# An antibody interface on a codling moth glycosyltransferase

A loop tryptophan stands out at this site, its broad ring lying against CDR-H2 of the starting antibody Fv. The target is beta-1,4-N-acetylgalactosaminyltransferase bre-4-like isoform X1 from Cydia pomonella. All structures and effects on binding here are computed predictions, not measurements.

Target sequence: MKQHMEYGIFIIEQAGTHPFNRGQLMNVGFLESQKMGSWECFIFHDVDLLPLDRRNLYQCGEQPRHLAAAVDTWDFKLPYDNLFGGVTAITLKQFKKVNGFSNRYWGWGGEDDDMFRRLWMMGYRITRYNMSVARYAMLRHSEAVPNPKRIHHLTRTKKKFKEDGLSSLKHVVIKRNLHQLYKHIIVNLKWEVDNIELLYLANMLFGDKL

Starting Fv: VH: QVQLQQSGPELVRPGASVKMSCKASGYTFIGSYMHWVKQRPGQALEWIGMIAVRKSATTLNQKFRGKATLNVDKSSNTAYMQLSSLTSEDSAVYYCARLFQGNFYWGQGTTLTVSS VL: DIQMTQSPASLSASVGETVTITCRASENIFNFLTWYQQKQGKSPQLLVYNANKLAEGVPSRFSGSGSGTQFSLKINSLQPEDFGGYFCQHRLGLISTFGGGTKLEVK

This is the structural model for those sequences.
């Protein structure tokens, strides 16, 4: 889709062998893109989703927007109404007000539900284009490492979100590849887990041996 | 025409393991979420956990960690739950449930009886 | 952990009466509460979602209300087919918690 707007495309790659941390990478993308321009709208985009309708405008509104609402693997229906994953549009003001994504969700799942809860607690409500417009195709990909502390983190969002997010982000940029069409930023994310999280991860990797 | 067809009743001895199935039809299974729920006779429903089919990614209620294992066979549109180290406390009806538009849509249940 | 406390655990009523079942959450769950009906020996059936929205095909004598931590299911003018089990559910994304249930029995 062609739009006459200033935009930047940022690809944030997690280096190392730790589980994928989507929330932390999105926070890194926010901070690093702000070093390269004065952006007012942020489209947080999973790389395995392809938009199917040109009317699906990648724009922000006064409320946070869930763009990937009608995905083909869900028969173009929402699996649940408070879903805020895949592709989302969040303004600078909105994102700062909720202190970004949580940094604590290592592995698949939970960070998008945490963001929903942050937005809701701060008085925001999720918006969506019509389901006939918000259509995406999901690409095939490999199995994910689950987050063993998912329930623990989600139940603590109210207590933790001011301490956990943009205000607590720690990352080290390894490389910035500045291409004509996009910026590719490779980062190390600081692996910090408490003893309980370490026990859960060890049990997931080694089973009952703990 | 959405249907969740669960496997038949099981009678097993303490200490054994059992694997029960939930075959899905009438919707796109690969993108879905399958939940498992326990209900002992005359007791409340108890959420066991879920599996995100596409990624085979599971989340279990802590109470069932080490007890329940969730899997899927994407080619047969079938979800599986294995229960290990069975005791009389595991005697219950077990439901699979599809999460769709925020709500559970349930299979018919599988009755498990653990008896010496 | 969010806990759902449902009351009463058991309720006796006659056909034609109006009954109310309550569900209390240990913390604010907004309107993310669902009610199910379960007849003896059967799987649960959806009644009310998002606290106050009737599922398709559910008679208008059922209604849900509440938000935050206090929720109610009201059944006006009980019919013979309304006796059975009722329970609430809270869902936080992909994580689910159930109330203890209510048995509605004929007096």
């Amino acid at each position: 889709m062609k739009q006459h707007m200033e935009y930047g495309i940022f690809i944030i790659e997690q280096a190392g062998t730790h589980p994928f941390n989507r929330g932390q990478l999105m926070n890194v993308g926010f901070l690093e893109s702000q070093k390269m321009g004065s952006w007012e709208c942020f489209i947080f985009h999973d790389v395995d989703l392809l938009p199917l309708d040109r009317r699906n405008l990648y724009q922000c509104g006064e409320q946070p927007r869930h763009l990937a609402a009608a995905v083909d693997t869900w028969d173009f229906k929402l699996p649940y109404d408070n879903l805020f994953g895949g592709v989302t549009a969040i303004t600078l003001k909105q994102f700062k007000k909720v202190n970004g994504f949580s940094n604590r969700y290592w592995g698949w799942g939970g960070e998008d539900d945490d963001m929903f809860r942050r937005l809701w607690m701060m008085g925001y409500r999720i918006t969506r284009y019509n389901m006939s417009v918000a259509r995406y195709a999901m690409l095939r990909h490999s199995e994910a490492v689950p987050n063993p502390k998912r329930i623990h983190h989600l139940t603590r969002t109210k207590k933790k979100f001011k301490e956990d997010g943009l205000s607590s982000l720690k990352h080290v940029v390894i490389k910035r590849n500045l291409h004509q069409l996009y910026k590719h930023i490779i980062v190390n994310l600081k692996w910090e887990v408490d003893n309980i999280e370490l026990l859960y991860l060890a049990n997931m990797l080694f089973g009952d041996k703990l | 025409q959405v249907q969740l067809q669960q496997s038949g009743p099981e009678l097993v001895r303490p200490g054994a393991s059992v694997k029960m199935s939930c075959k899905a039809s009438g919707y796109t299974f690969i993108g879905s979420y399958m939940h498992w729920v326990k209900q002992r006779p005359g007791q409340a429903l108890e959420w066991i956990g879920m599996i995100a089919v596409r990624k085979s990614a599971t989340t279990l209620n802590q109470k069932f960690r080490g007890k329940a294992t969730l899997n899927v066979d994407k080619s047969s549109n079938t979800a599986y739950m294995q229960l290990s180290s069975l005791t009389s406390e595991d005697s219950a009806v077990y439901y699979c449930a599809r999460l769709f538009q925020g709500n559970f849509y349930w299979g018919q249940g599988t009755t498990l009886t653990v008896s010496s | 952990d969010i806990q759902m406390t449902q009351s009463p655990a058991s309720l006796s009523a006659s056909v034609g009466e109006t009954v109310t079942i309550t569900c209390r959450a240990s913390e604010n769950i907004f309107n993310f509460l669902t009610w199910y009906q379960q007849k003896q020996g059967k799987s649960p059936q959806l009644l009310v979602y998002n606290a106050n929205k009737l599922a398709e095909g559910v008679p208008s004598r059922f209604s849900g209300s509440g938000s935050g931590t206090q929720f109610s299911l009201k059944i006006n003018s009980l019919q013979p087919e309304d006796f059975g089990g009722y329970f609430c559910q809270h869902r936080l994304g992909l994580i689910s918690t159930f109330g203890g249930g209510t048995k509605l029995e004929v007096k």

Numbering runs sequentially along each chain. Antibody residues carry VH or VL, and unprefixed residues, such as that tryptophan, W108, belong to the target. Each trial is compared with the baseline, the best design up to that point.

## CDR-H2 and the neighboring loops

What happens with VH S32N in CDR-H1 and VH A57G in CDR-H2? The pair scores far below the baseline and is dropped. VH S32 only grazes T73 and W74, while VH A57 rests against W108. The variant has no reliable pose to inspect. Glycine may give up a useful methyl contact and loosen the loop, but the asparagine could also be responsible.

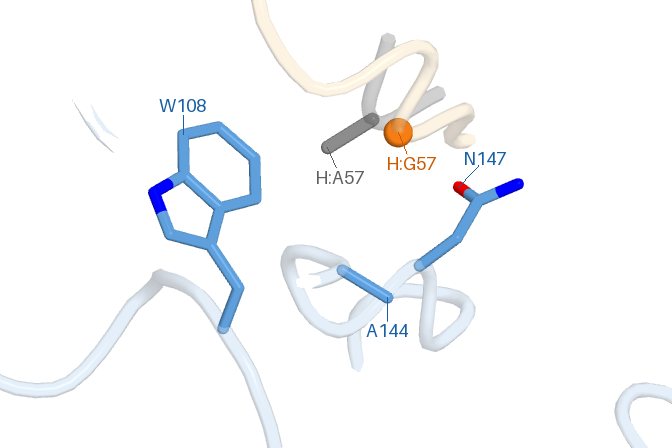
VH A57G is shown with target W108, A144 and N147, with the old side chain gray, the new one orange and target residues blue. These views use one predicted model apiece and draw its polar contacts as dashes; a bond that most other predictions lack is treated as absent in the text.

How do VH S56N in CDR-H2 and VL F32L in CDR-L1 fare? The predicted effect is positive, and both enter the baseline. The asparagine keeps serine's hydrogen bond to E143 and also packs against that residue. The leucine retains phenylalanine's contacts with N82 and F116 but no longer reaches W120. Elsewhere, VH Q101 gains contact with K77. Either mutation could account for the improvement.

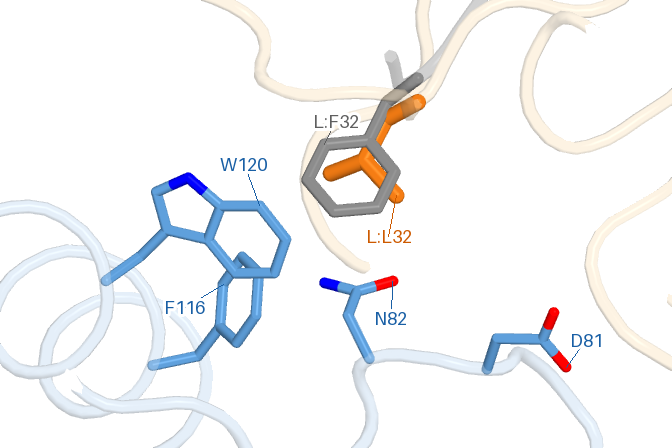
VL F32L is shown with target D81, N82, F116 and W120.

What does VL L32S do at the same CDR-L1 position? It scores above the baseline and is kept. Leucine lies against N82 and F116, whereas serine makes no lasting target contact. VL N28 now meets W120, and VH T59 loses its hydrogen bond to R150. These contacts do not readily explain the gain, though a small polar residue may let the loop settle more comfortably.

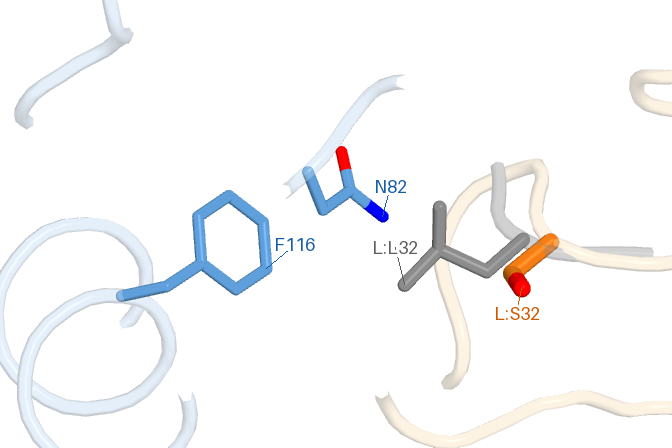
VL L32S is shown with target N82 and F116.

What follows from VH K55M and VH A57W, both in CDR-H2? The predicted effect is strongly negative, so neither is kept. VH K55 lies along W108 and A144 and forms a backbone hydrogen bond with A144, while VH A57 also touches W108. No dependable pose emerges for the variant. Tryptophan may overfill the alanine's space, although the loss of lysine's charge cannot be excluded as a cause.

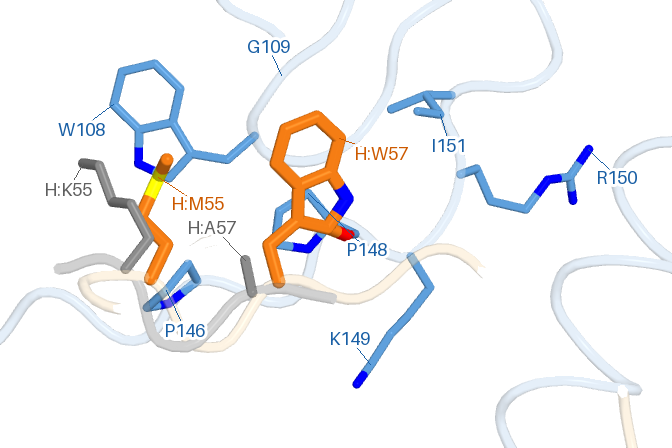
VH A57W and VH K55M are shown with target residues including W108, P146 and R150.

## CDR-L3 beside R117

How does VL L92F change the prediction? It scores far below the baseline and is set aside. Leucine packs against R117 and L154, and phenylalanine keeps both while reaching D113 and F116. VH K55 gains contact with H141, but VL N28 leaves W120. Touching more of the target need not mean fitting better: the rigid ring may crowd this spot, which includes an acidic side chain.

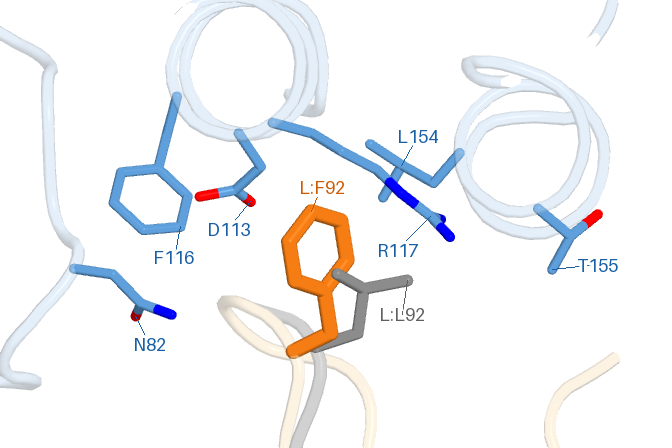
VL L92F is shown with target residues including D113, F116, R117 and L154.

And what about VL L92R? The predicted effect is negative, and leucine stays. Arginine still touches R117, but it loses L154 and brings two positive charges close together. Repulsion and lost hydrophobic packing are plausible causes. Taken with the phenylalanine trial, this suggests a preference for an uncharged side chain of moderate size.

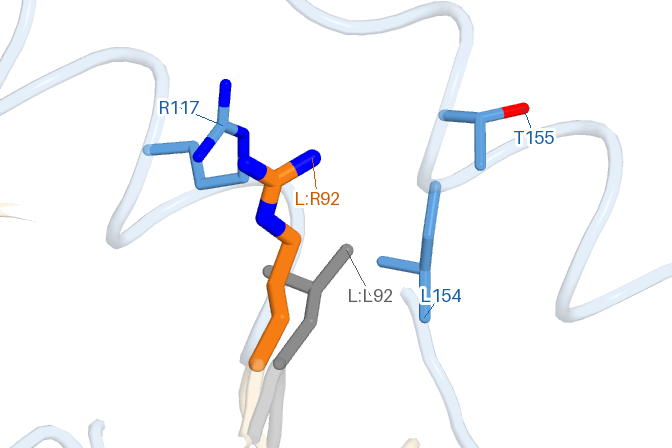
VL L92R is shown with target R117, L154 and T155.

## The target loop from T73 to K77

What comes of VH G31I in CDR-H1 with VH F100Y in CDR-H3? Together they score far below the baseline and are discarded. The backbone of VH G31 hydrogen-bonds to W74, and VH F100 leans on K77. The variant cannot be placed with confidence. A branched side chain could obstruct glycine's close approach, but the tyrosine's added hydroxyl is not tested separately.

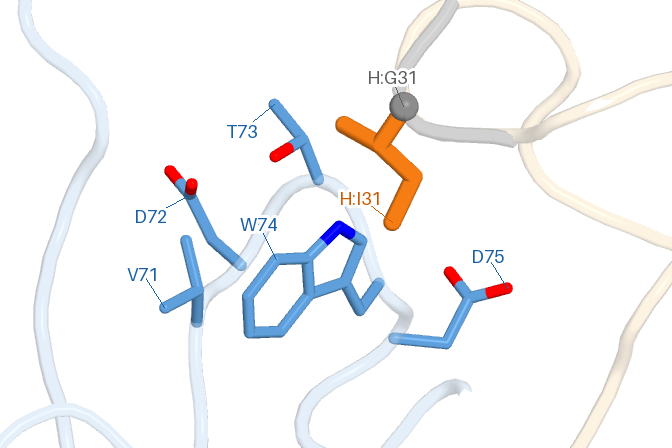
VH G31I, laid onto the earlier design's pose, is shown with target V71 through D75.

How do VH T28N in CDR-H1 and VL N28M in CDR-L1 compare? Their predicted effect is large and negative, leaving the baseline unchanged. Threonine packs on T73 and hydrogen-bonds to D75 through both backbone and side chain. Its replacement bonds only to the backbone of T73, and the methionine gives up VL N28's contact with W120.

VH R54 also loses a salt bridge to D48. New contacts from VH T59 to R150 and VH L99 to P79 apparently do not compensate. Losing the D75 bonds is a plausible cause, though the two mutations cannot be separated.

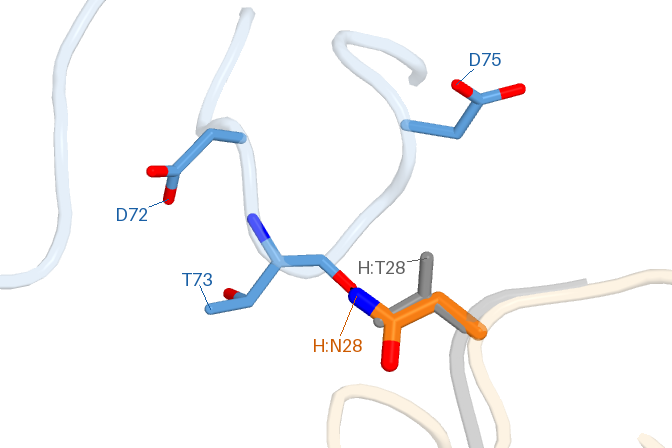
VH T28N is shown with target D72, T73 and D75.

## The surfaces around Y80 and W108

What is the effect of VH R54A in CDR-H2 with VL L94T in CDR-L3? The variant scores below the baseline and is not retained. Arginine pairs with D48 and packs on M138, whereas alanine merely brushes H141 and S142. Threonine keeps leucine's contact with Y80 and exchanges packing on R150 for a hydrogen bond. VH T59 also bonds to R150, while VL N28 loses W120. The new polar contacts may not repay the lost packing and salt bridge.

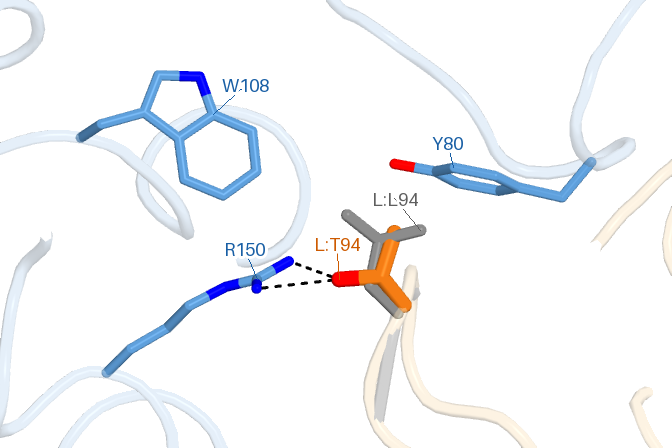
VL L94T is shown with target Y80, W108 and R150.

Where do VL R91V and VL G93T, both in CDR-L3, leave the design? It scores far below the baseline, and both are dropped. VL R91 lies against Y80, and VL G93 just skims Y80 and D113. With no trustworthy pose, the cause is uncertain. Valine may be too short to replace arginine's packing, or threonine may not fit where glycine does.

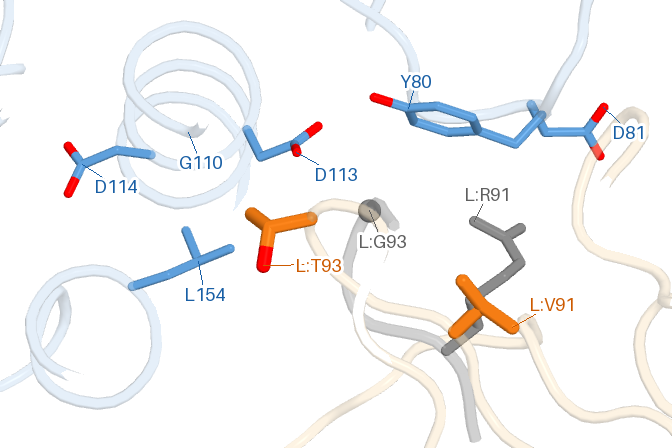
VL G93T and VL R91V, laid onto the earlier design's pose, are shown with target residues including Y80, D81 and D113.

What does VH G102T do in CDR-H3? The predicted effect is strongly negative, so glycine remains. Its backbone hydrogen-bonds to that of P79, and this mutation alone leaves the complex without a convincing pose. Threonine probably either crowds the close approach or disfavors the backbone shape it requires.

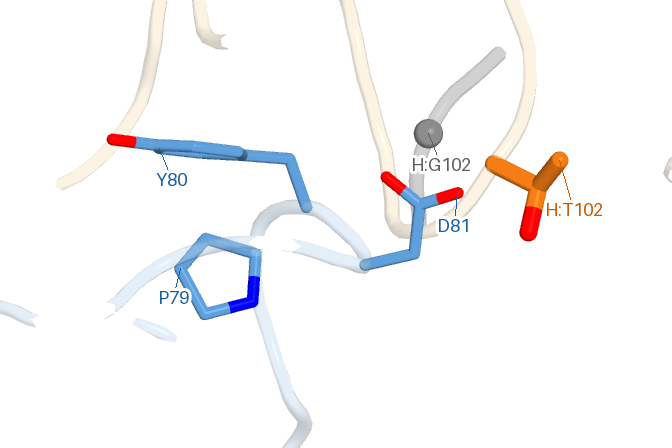
VH G102T is shown with target P79, Y80 and D81.

How does the design respond to VH Y33F in CDR-H1 and VH R54Y in CDR-H2? It scores above the baseline, and both are carried forward. The ring at VH 33 keeps P79 and shifts from W108 to W74. VH Y54 gives up the D48 salt bridge, retains M138 and adds T73, W74 and W108. Packing of VH T28 on T73 and of VL N28 on W120 is lost.

The two rings may suit this tryptophan-rich patch, though neither earns the credit alone. Alanine and tyrosine at VH 54 both forfeit the salt bridge, so filling the space may matter more than charge.

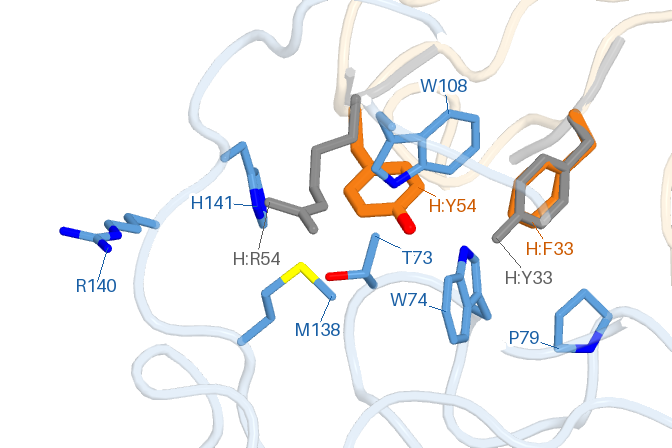
VH R54Y and VH Y33F are shown with target residues including W74, P79, W108 and M138.

What results from combining VL S32L in CDR-L1 with VL L92F in CDR-L3? The predicted effect is negative, and neither is adopted. Leucine at VL 32 touches N82, where serine has no steady partner. Phenylalanine keeps R117 but trades L154 and T155 for D113 and F116. VH Y54 gains H141, and VH T59 and VH R65 hydrogen-bond to R150 and the P148 backbone, respectively. Despite these additions, the result agrees with the earlier single-mutation preferences at both positions.

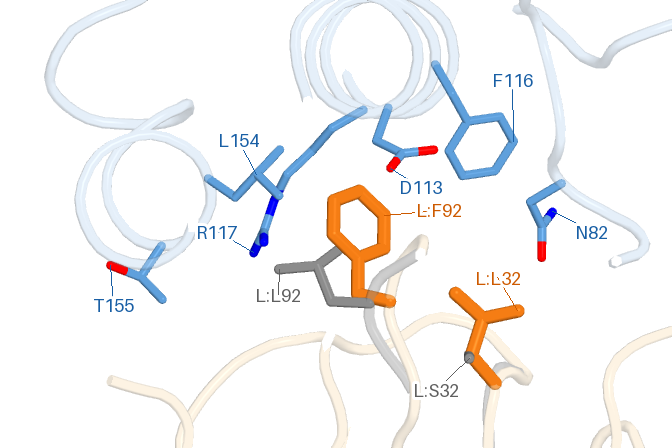
VL L92F and VL S32L are shown with target residues including N82, F116, R117 and L154.

What happens with VH A57Y in CDR-H2 and VH L99F in CDR-H3? The pair scores far below the baseline and is dropped. Alanine sits against W108 and leucine against Y80, and the variant yields no reliable pose. Either new ring could be too large. Glycine, tryptophan and tyrosine at VH 57 all accompany a lost pose, suggesting a snug fit for alanine, but each comes with a second mutation.

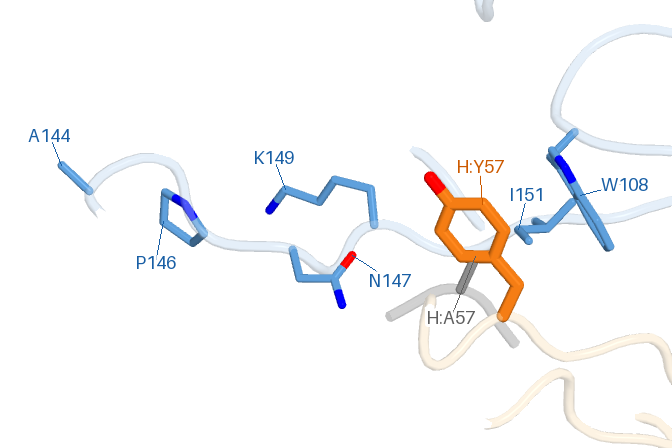
VH A57Y is shown with target residues including W108, A144, P146 and I151.

## What the target wants

The best design carries VH Y33F, VH R54Y, VH S56N and VL F32S. It scores far above the start, with a confidently predicted interface.

Final Fv: VH: QVQLQQSGPELVRPGASVKMSCKASGYTFIGSFMHWVKQRPGQALEWIGMIAVYKNATTLNQKFRGKATLNVDKSSNTAYMQLSSLTSEDSAVYYCARLFQGNFYWGQGTTLTVSS VL: DIQMTQSPASLSASVGETVTITCRASENIFNSLTWYQQKQGKSPQLLVYNANKLAEGVPSRFSGSGSGTQFSLKINSLQPEDFGGYFCQHRLGLISTFGGGTKLEVK

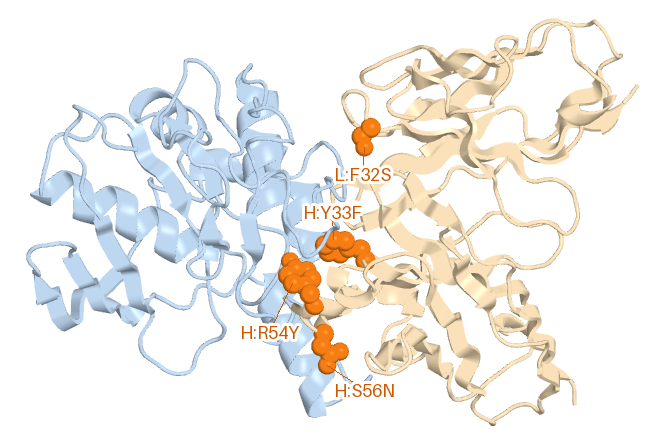
The whole final complex is shown with the target pale blue, the binder pale orange and side chains that differ from the start as orange spheres.

The predictions favor aromatic rings at VH 33 and VH 54 against W74 and its surroundings, alanine at VH 57 beside W108, and asparagine at VH 56 facing E143, though all this evidence comes from paired mutations. Single mutations support glycine at VH 102 against P79, serine over leucine at VL 32, and leucine at VL 92 against R117 and L154.

The modelled interface also rests on hydrogen bonds from VH T28 to D75 and from the VH G31 backbone to W74, and on VH L99, VL R91 and VL L94 packing around Y80. The predictions argue against bulk at close backbone contacts, a ring or positive charge at VL 92, and enlarging a side chain simply to touch more of the target.